The site on ribosome hibernation promoting factor from unclassified Xanthomonadales poses a problem of mixed chemistry. A binder must cover hydrophobic side chains while accommodating the carboxylates and exposed loop backbone around them, which are costly to strip of water.

Target sequence: MQIELTGHGVDITPALRDYVNEKIGRIKRHFEQLISVHVVMHLDKIDHRVEATINASQKRFHAEFSASDMYAAIDGLADRLDAQVRKHKEKVSDHHRDEGNELKTGT

Starting minibinder, 74 residues: SQELEELFAELMRLLEALENGDVSIRELDRGIFKFQTRVNERRRNGGDLSGFAEEDYARIMERYEEYFARLQQQ

Here is the predicted structure of the unmutated complex.
């Protein structure tokens, strides 16, 4: 998977790059059709905004999230992207998730 | 600019504190973003960037990258 990370008004630090790779990698684990991701980080005063476009076979996902901390913004972005991907998977297939031997045993 | 010089000195302090375990990576990044915000505002408003040494900033970022690379090799 290729993640392209661009900063507008902000320098991409090694820790930010690693964090983006980690959070987006979680989506890749349950959505193998993911081809590429382009993440853009924006910084204006205290506004830390991230947006991302995920390209898959014949589907494109886009989300953005703003916070007063860049790491919190990435967390929110990842959650929104994950929700979109999971909704898409439910329309195509949701049999990849297998949590145990019983449906919800009240474990 | 004296403000930029002060913010720059703060970045050096944060980097040293990170290496000593007194500050988190996120705290250093936050300091970097604060610095970038002030630089961006001055550029947008035509403000004075004199007294800002890009070479010194590049050295801070290089040292940060070296530190982070060492963590990744553990």

Every structure and effect described here comes from computational prediction, with nothing measured.

The binder engages through its second and third helices. Helix 2 sets Phe33 against the target's Val10, Leu16, Leu43 and Met70, while helix 3 lies across target Pro14. Each candidate mutates the working design, meaning the best one so far.

## Candidate 1

F33W, L49P and L71I together increase predicted affinity and give the new working design. Trp33 keeps phenylalanine's contacts with target Leu16 and Met70, but trades the target's Val10 and Leu43 for His48, Asp69 and Tyr71. The broader ring plausibly covers this patch better. Binder positions 49 and 71 have no lasting contact before or after, though indirect contributions remain possible.

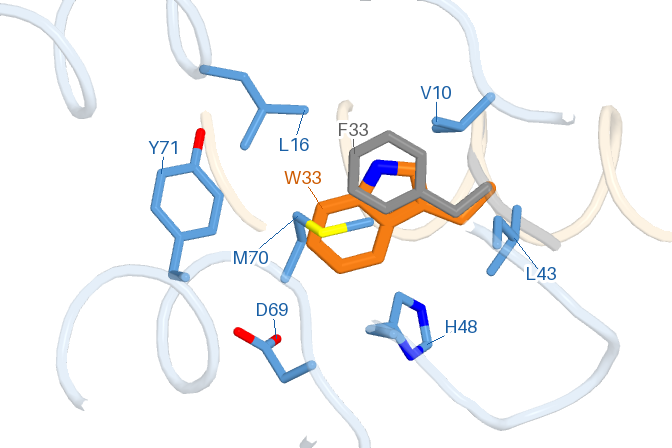
F33W, with the old side chain gray, the new one orange, and target residues including Leu16, His48 and Met70 blue. Each close-up shows one of several predicted models, with close polar atoms joined by dashes; some don't hold up in repeat predictions, and the text doesn't count them.

## Candidate 2

With R26V and T37S, computed binding goes down sharply. Val26 still touches target Tyr71, and Ser37 replaces threonine's packing against target Lys45 with a hydrogen bond to its backbone and contact with target Leu43. Trp33, however, loses the target's Asp69 and Tyr71. Smaller side chains or the lost charge may unsettle helix 2.

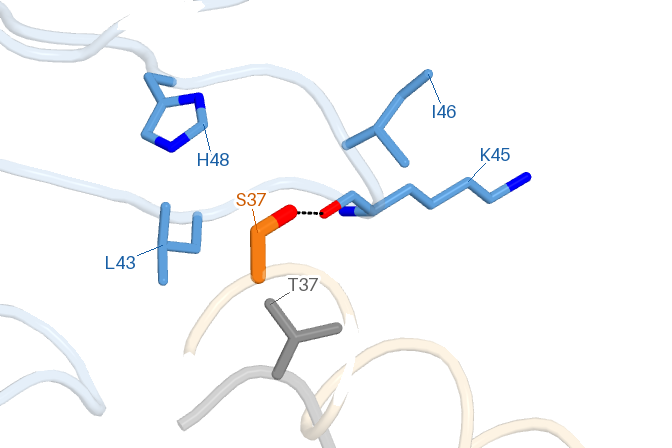
T37S beside target Leu43, Lys45 and Ile46.

## Candidate 3

E65D with F68Y scores level with the working design and is not kept. Both positions retain their packing around target Pro14, and Tyr68 adds a hydrogen bond to target Asp18. That bond may merely replace those both groups make with water.

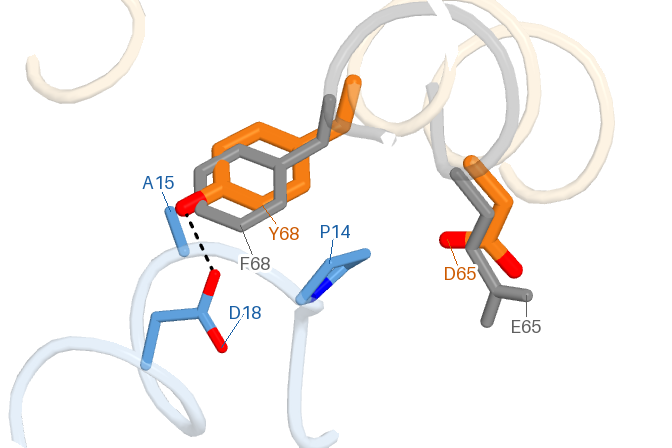
F68Y and E65D near target Pro14, Ala15 and Asp18.

## Candidate 4

R26Y plus Q36D is expected to give a far weaker binder. Previously, Arg26 rests on target Tyr71 and Gln36 grazes the target loop containing Asp11. The variant cannot be placed reliably, so its contacts are unknown. Removing a positive charge and adding a negative one may suit this acidic site poorly.

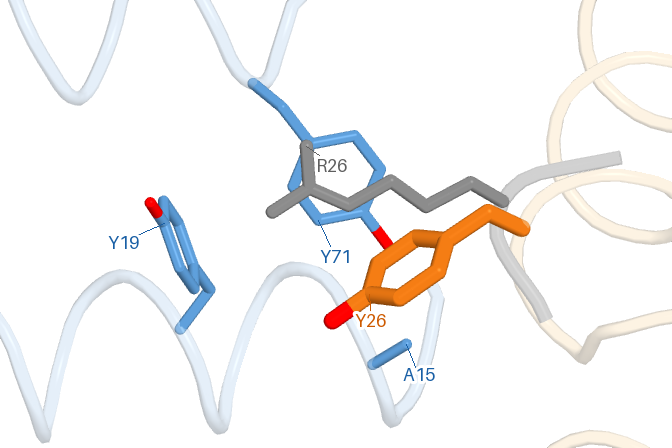
R26Y laid onto the earlier design's pose, near target Ala15, Tyr19 and Tyr71.

## Candidate 5

M61Q and Y64V cause a large decrease in predicted affinity. In the working design, Met61 and Tyr64 cover target Thr13, and the ring also reaches target Pro14. No trustworthy arrangement emerges for the variant, but a polar glutamine and a short valine would plausibly cover this surface less well.

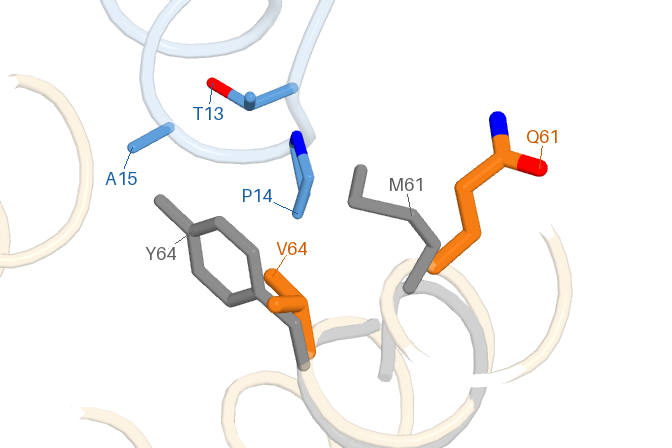
Y64V and M61Q overlaid on the earlier pose, with target Thr13, Pro14 and Ala15.

## Candidate 6

Pairing R26Y with F68A scores far below the working design. The binder shifts, and Tyr26 reaches beyond target Tyr71 to the target's Ala15, Tyr19 and Asp18. Meanwhile Ala68 keeps only target Pro14, and Trp33 loses target Asp69 and Tyr71. The new contacts apparently cannot repay what is lost elsewhere.

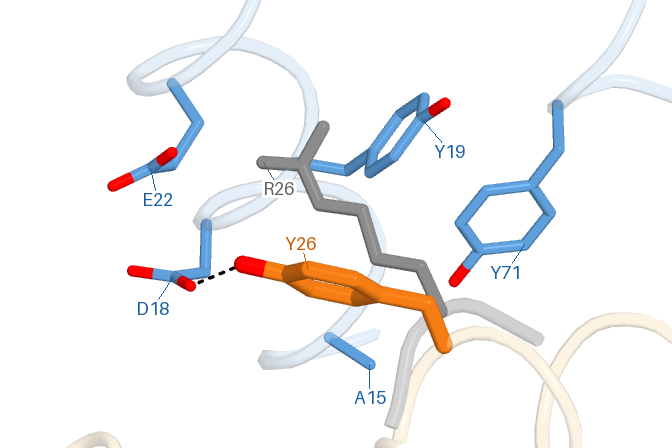
R26Y near target Asp18, Tyr19 and Tyr71, with the old binder laid onto the new pose.

## Candidate 7

R26K, W33L and F68W leave computed binding about the same, so the working design stands. Lys26 preserves the charge and the contact with target Tyr71, while Trp68 covers the same residues as phenylalanine. Leu33 touches a smaller patch than tryptophan, the target's Leu16, Leu43 and Met70. Each mutation may be tolerated, or gains and losses may cancel.

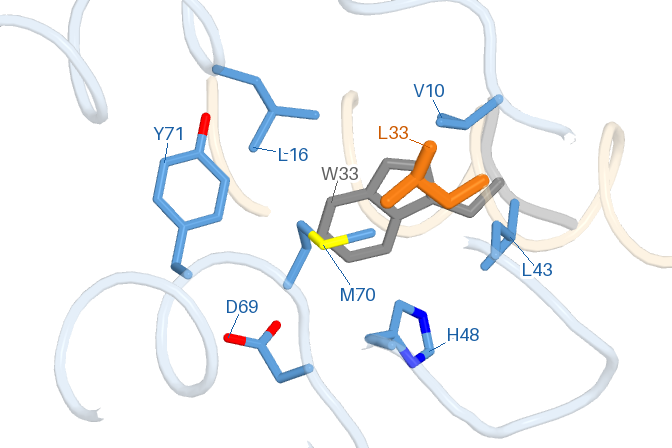
W33L among target residues including Leu16, Leu43 and Met70.

## Candidate 8

T37I and F68W are together expected to help, and both join the working design. Ile37 keeps threonine's contact with target Lys45 and adds target Leu43, a natural partner for a hydrocarbon side chain. Trp68, like phenylalanine, spans the target's Pro14, Ala15 and Asp18, and binder Ile25 now meets target Ala15. Better hydrophobic packing is a likely cause, though neither mutation is isolated.

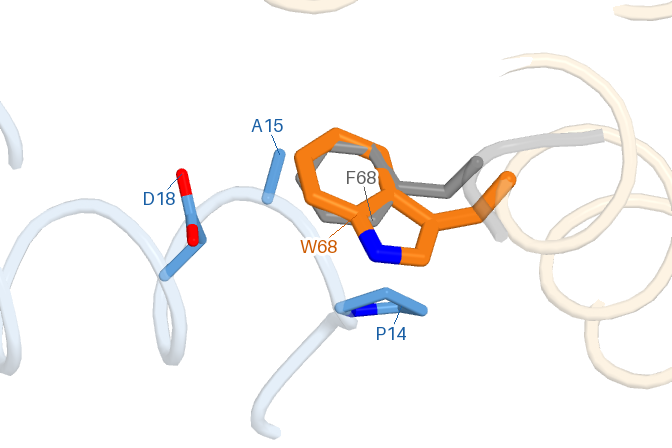
F68W against target Pro14, Ala15 and Asp18.

## Candidate 9

After I25P, R38V and W68F, computed binding goes up, and all three are carried forward. Phe68 retains tryptophan's partners, Pro25 only brushes target Ala15 where isoleucine packed, and binder position 38 stays off the interface. Ile37 gains target Ile46. Proline near the start of helix 2 may adjust its seating, but the contacts do not clearly explain the result.

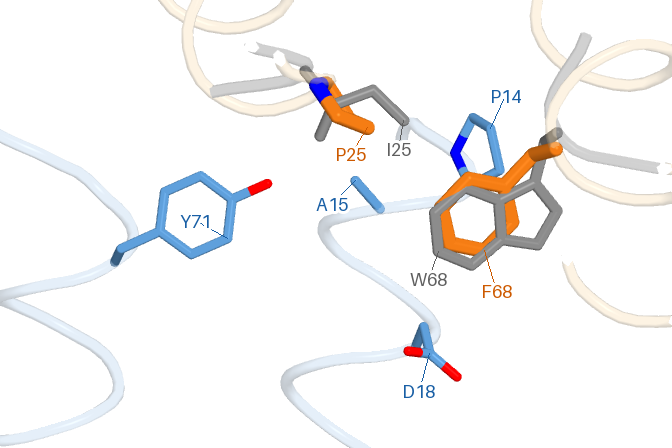
W68F and I25P with target Pro14, Ala15, Asp18 and Tyr71.

## Candidate 10

F68I combined with Q72Y decreases predicted affinity. Tyr72 packs against and hydrogen-bonds to target Asp18, which glutamine hardly reaches. Ile68, however, gives up the target's Ala15 and Asp18, keeping only Pro14. A branched aliphatic group seems unable to span this surface as a flat ring does.

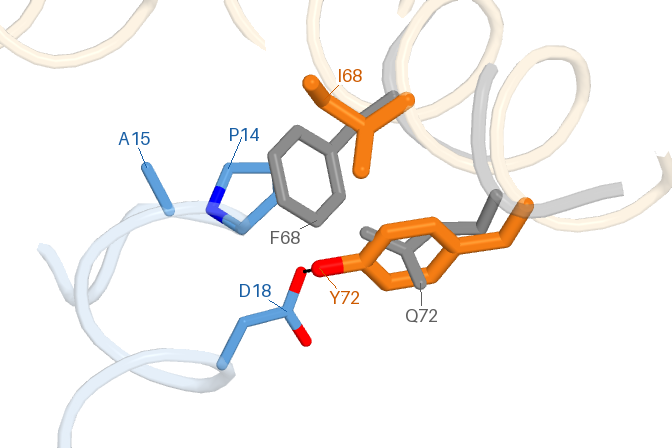
F68I and Q72Y beside target Pro14, Ala15 and Asp18.

## Candidate 11

The set R26F, N40V and F68W scores below the working design. Phe26 adds contact with target Asp69, and Trp68 hydrogen-bonds to target Asp18. Val40 still touches target Gly9 but cannot make asparagine's hydrogen bonds to the target backbone at Gly9 and Leu43. Losing those bonds, or the charge of Arg26, may outweigh the additions.

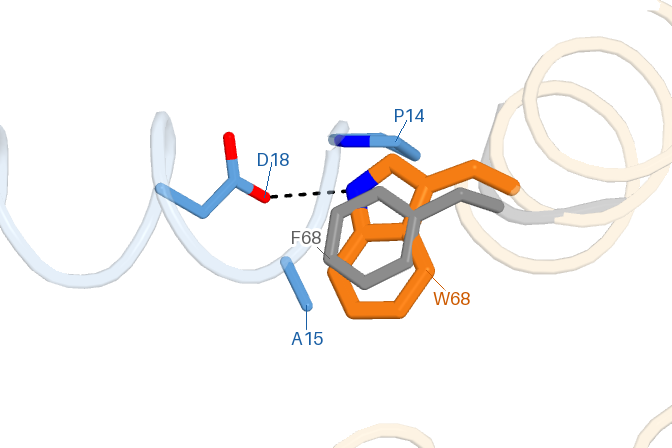
F68W alongside target Pro14, Ala15 and Asp18.

## Candidate 12

R26S, N40A and Y64V are expected to hurt greatly. Ser26 stays against target Tyr71, but Ala40 loses asparagine's hold on the target backbone. Val64 leaves target Thr13 and only skims target Pro14. Shortening side chains on both helices probably removes several supports at once.

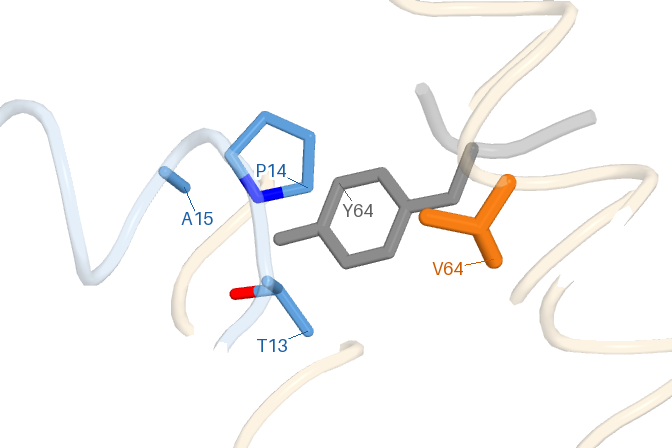
Y64V facing target Thr13, Pro14 and Ala15.

## Candidate 13

With M61V, Y64F and E65S, predicted affinity decreases. Val61 no longer reaches target Thr13, although Phe64 still does. Target Pro14 loses its packing with the ring, and Ser65 scarcely touches it where glutamate lay against it. Uncovering this proline is a reasonable explanation.

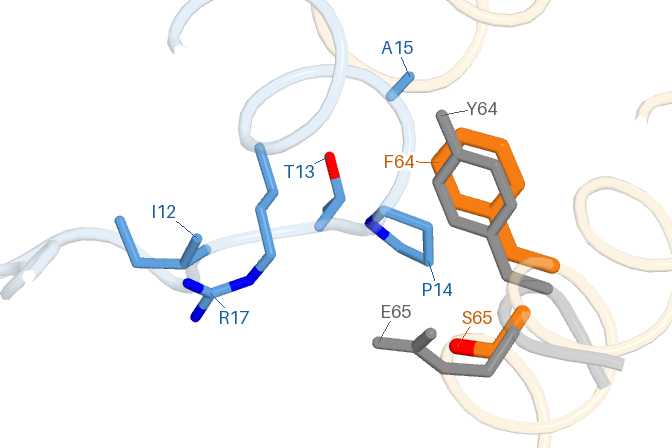
Y64F and E65S around target Thr13 and Pro14.

## Candidate 14

D29M, I37M and E65F send computed binding far down. The complex is too uncertain for new contacts to be read. Methionine cannot reproduce the hydrogen bonds from Asp29 to target Thr13 and Tyr71, which makes that mutation a suspect, but the other two may share the blame.

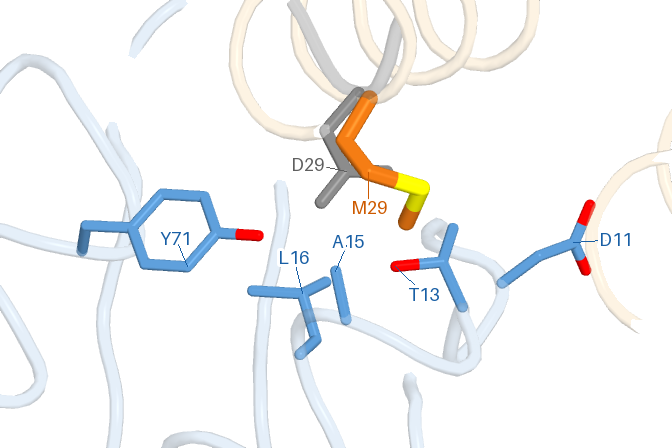
D29M superimposed on the earlier pose, near target Thr13, Leu16 and Tyr71.

## Candidate 15

R30E, I32V and Q36N leave predicted affinity essentially unchanged and are not adopted. Glu30 loses arginine's salt bridge to target Asp69, while Val32 settles more firmly on target Thr13. Asn36 exchanges some of glutamine's packing for hydrogen bonds to target Asp11. Either the salt bridge matters little or these gains offset it.

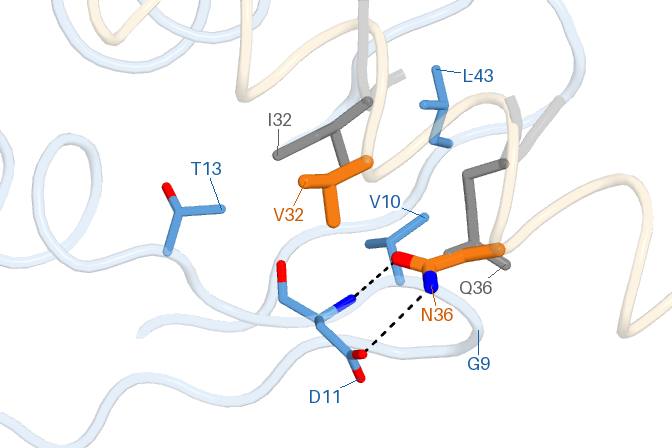
Q36N and I32V by target Val10, Asp11 and Thr13.

## Candidate 16

R26E with D29N is expected to make a much weaker binder. Glu26 still touches target Tyr71, and Asn29 keeps the hydrogen bonds to target Thr13 and Tyr71. Apart from some packing lost by binder Gln36, the contacts explain little. Charge may matter, since it is reversed at one position and removed at the other.

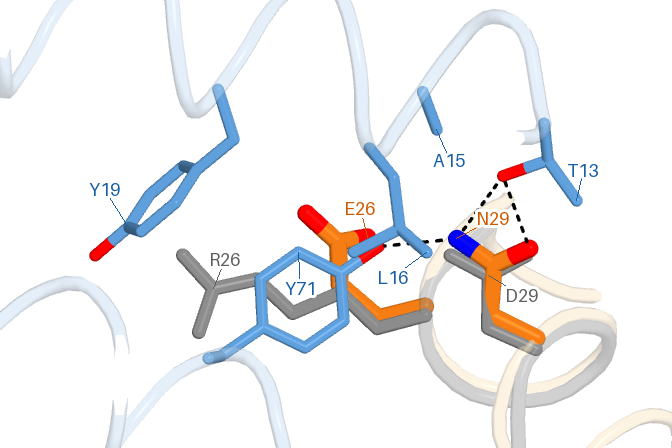
D29N and R26E near target Thr13, Tyr19 and Tyr71.

## The best design and its lessons

Candidate 9 is the best overall and scores far above the start, carrying I25P, F33W, T37I, R38V, L49P and L71I.

Final sequence: SQELEELFAELMRLLEALENGDVSPRELDRGIWKFQIVVNERRRNGGDPSGFAEEDYARIMERYEEYFARIQQQ

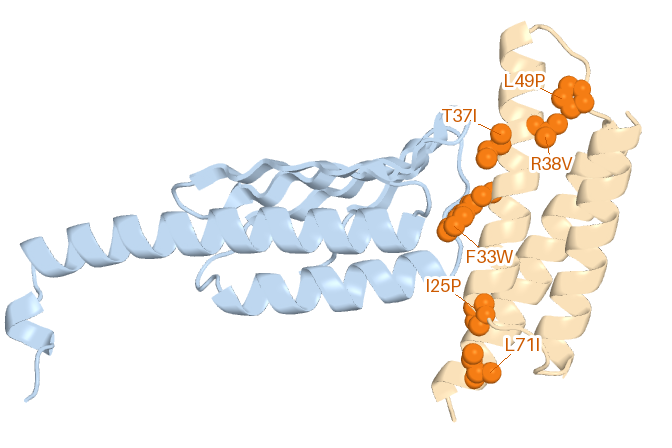
The final complex, with the target pale blue, the binder pale orange and side chains that differ from the start as orange spheres.

Because mutations come in groups, preferences at single positions are inferences. On helix 2, the predictions favor a hydrophobic center, with Trp33 against target Leu16 and Met70, and Ile37 against target Leu43 and Ile46. Around it they favor polar partners: Asp29 for target Thr13 and Tyr71, and Asn40 for the target's backbone. Binder position 26 appears to want a positive charge, since lysine is tolerated while every candidate with a neutral or acidic residue there scores lower.

On helix 3, the predictions favor keeping target Thr13 and Pro14 covered with the binder's Met61, Tyr64 and an aromatic ring at position 68, where phenylalanine suffices. They disfavor shrinking these side chains, replacing Asp29 or Asn40, and giving up established packing for extra contacts at the rim.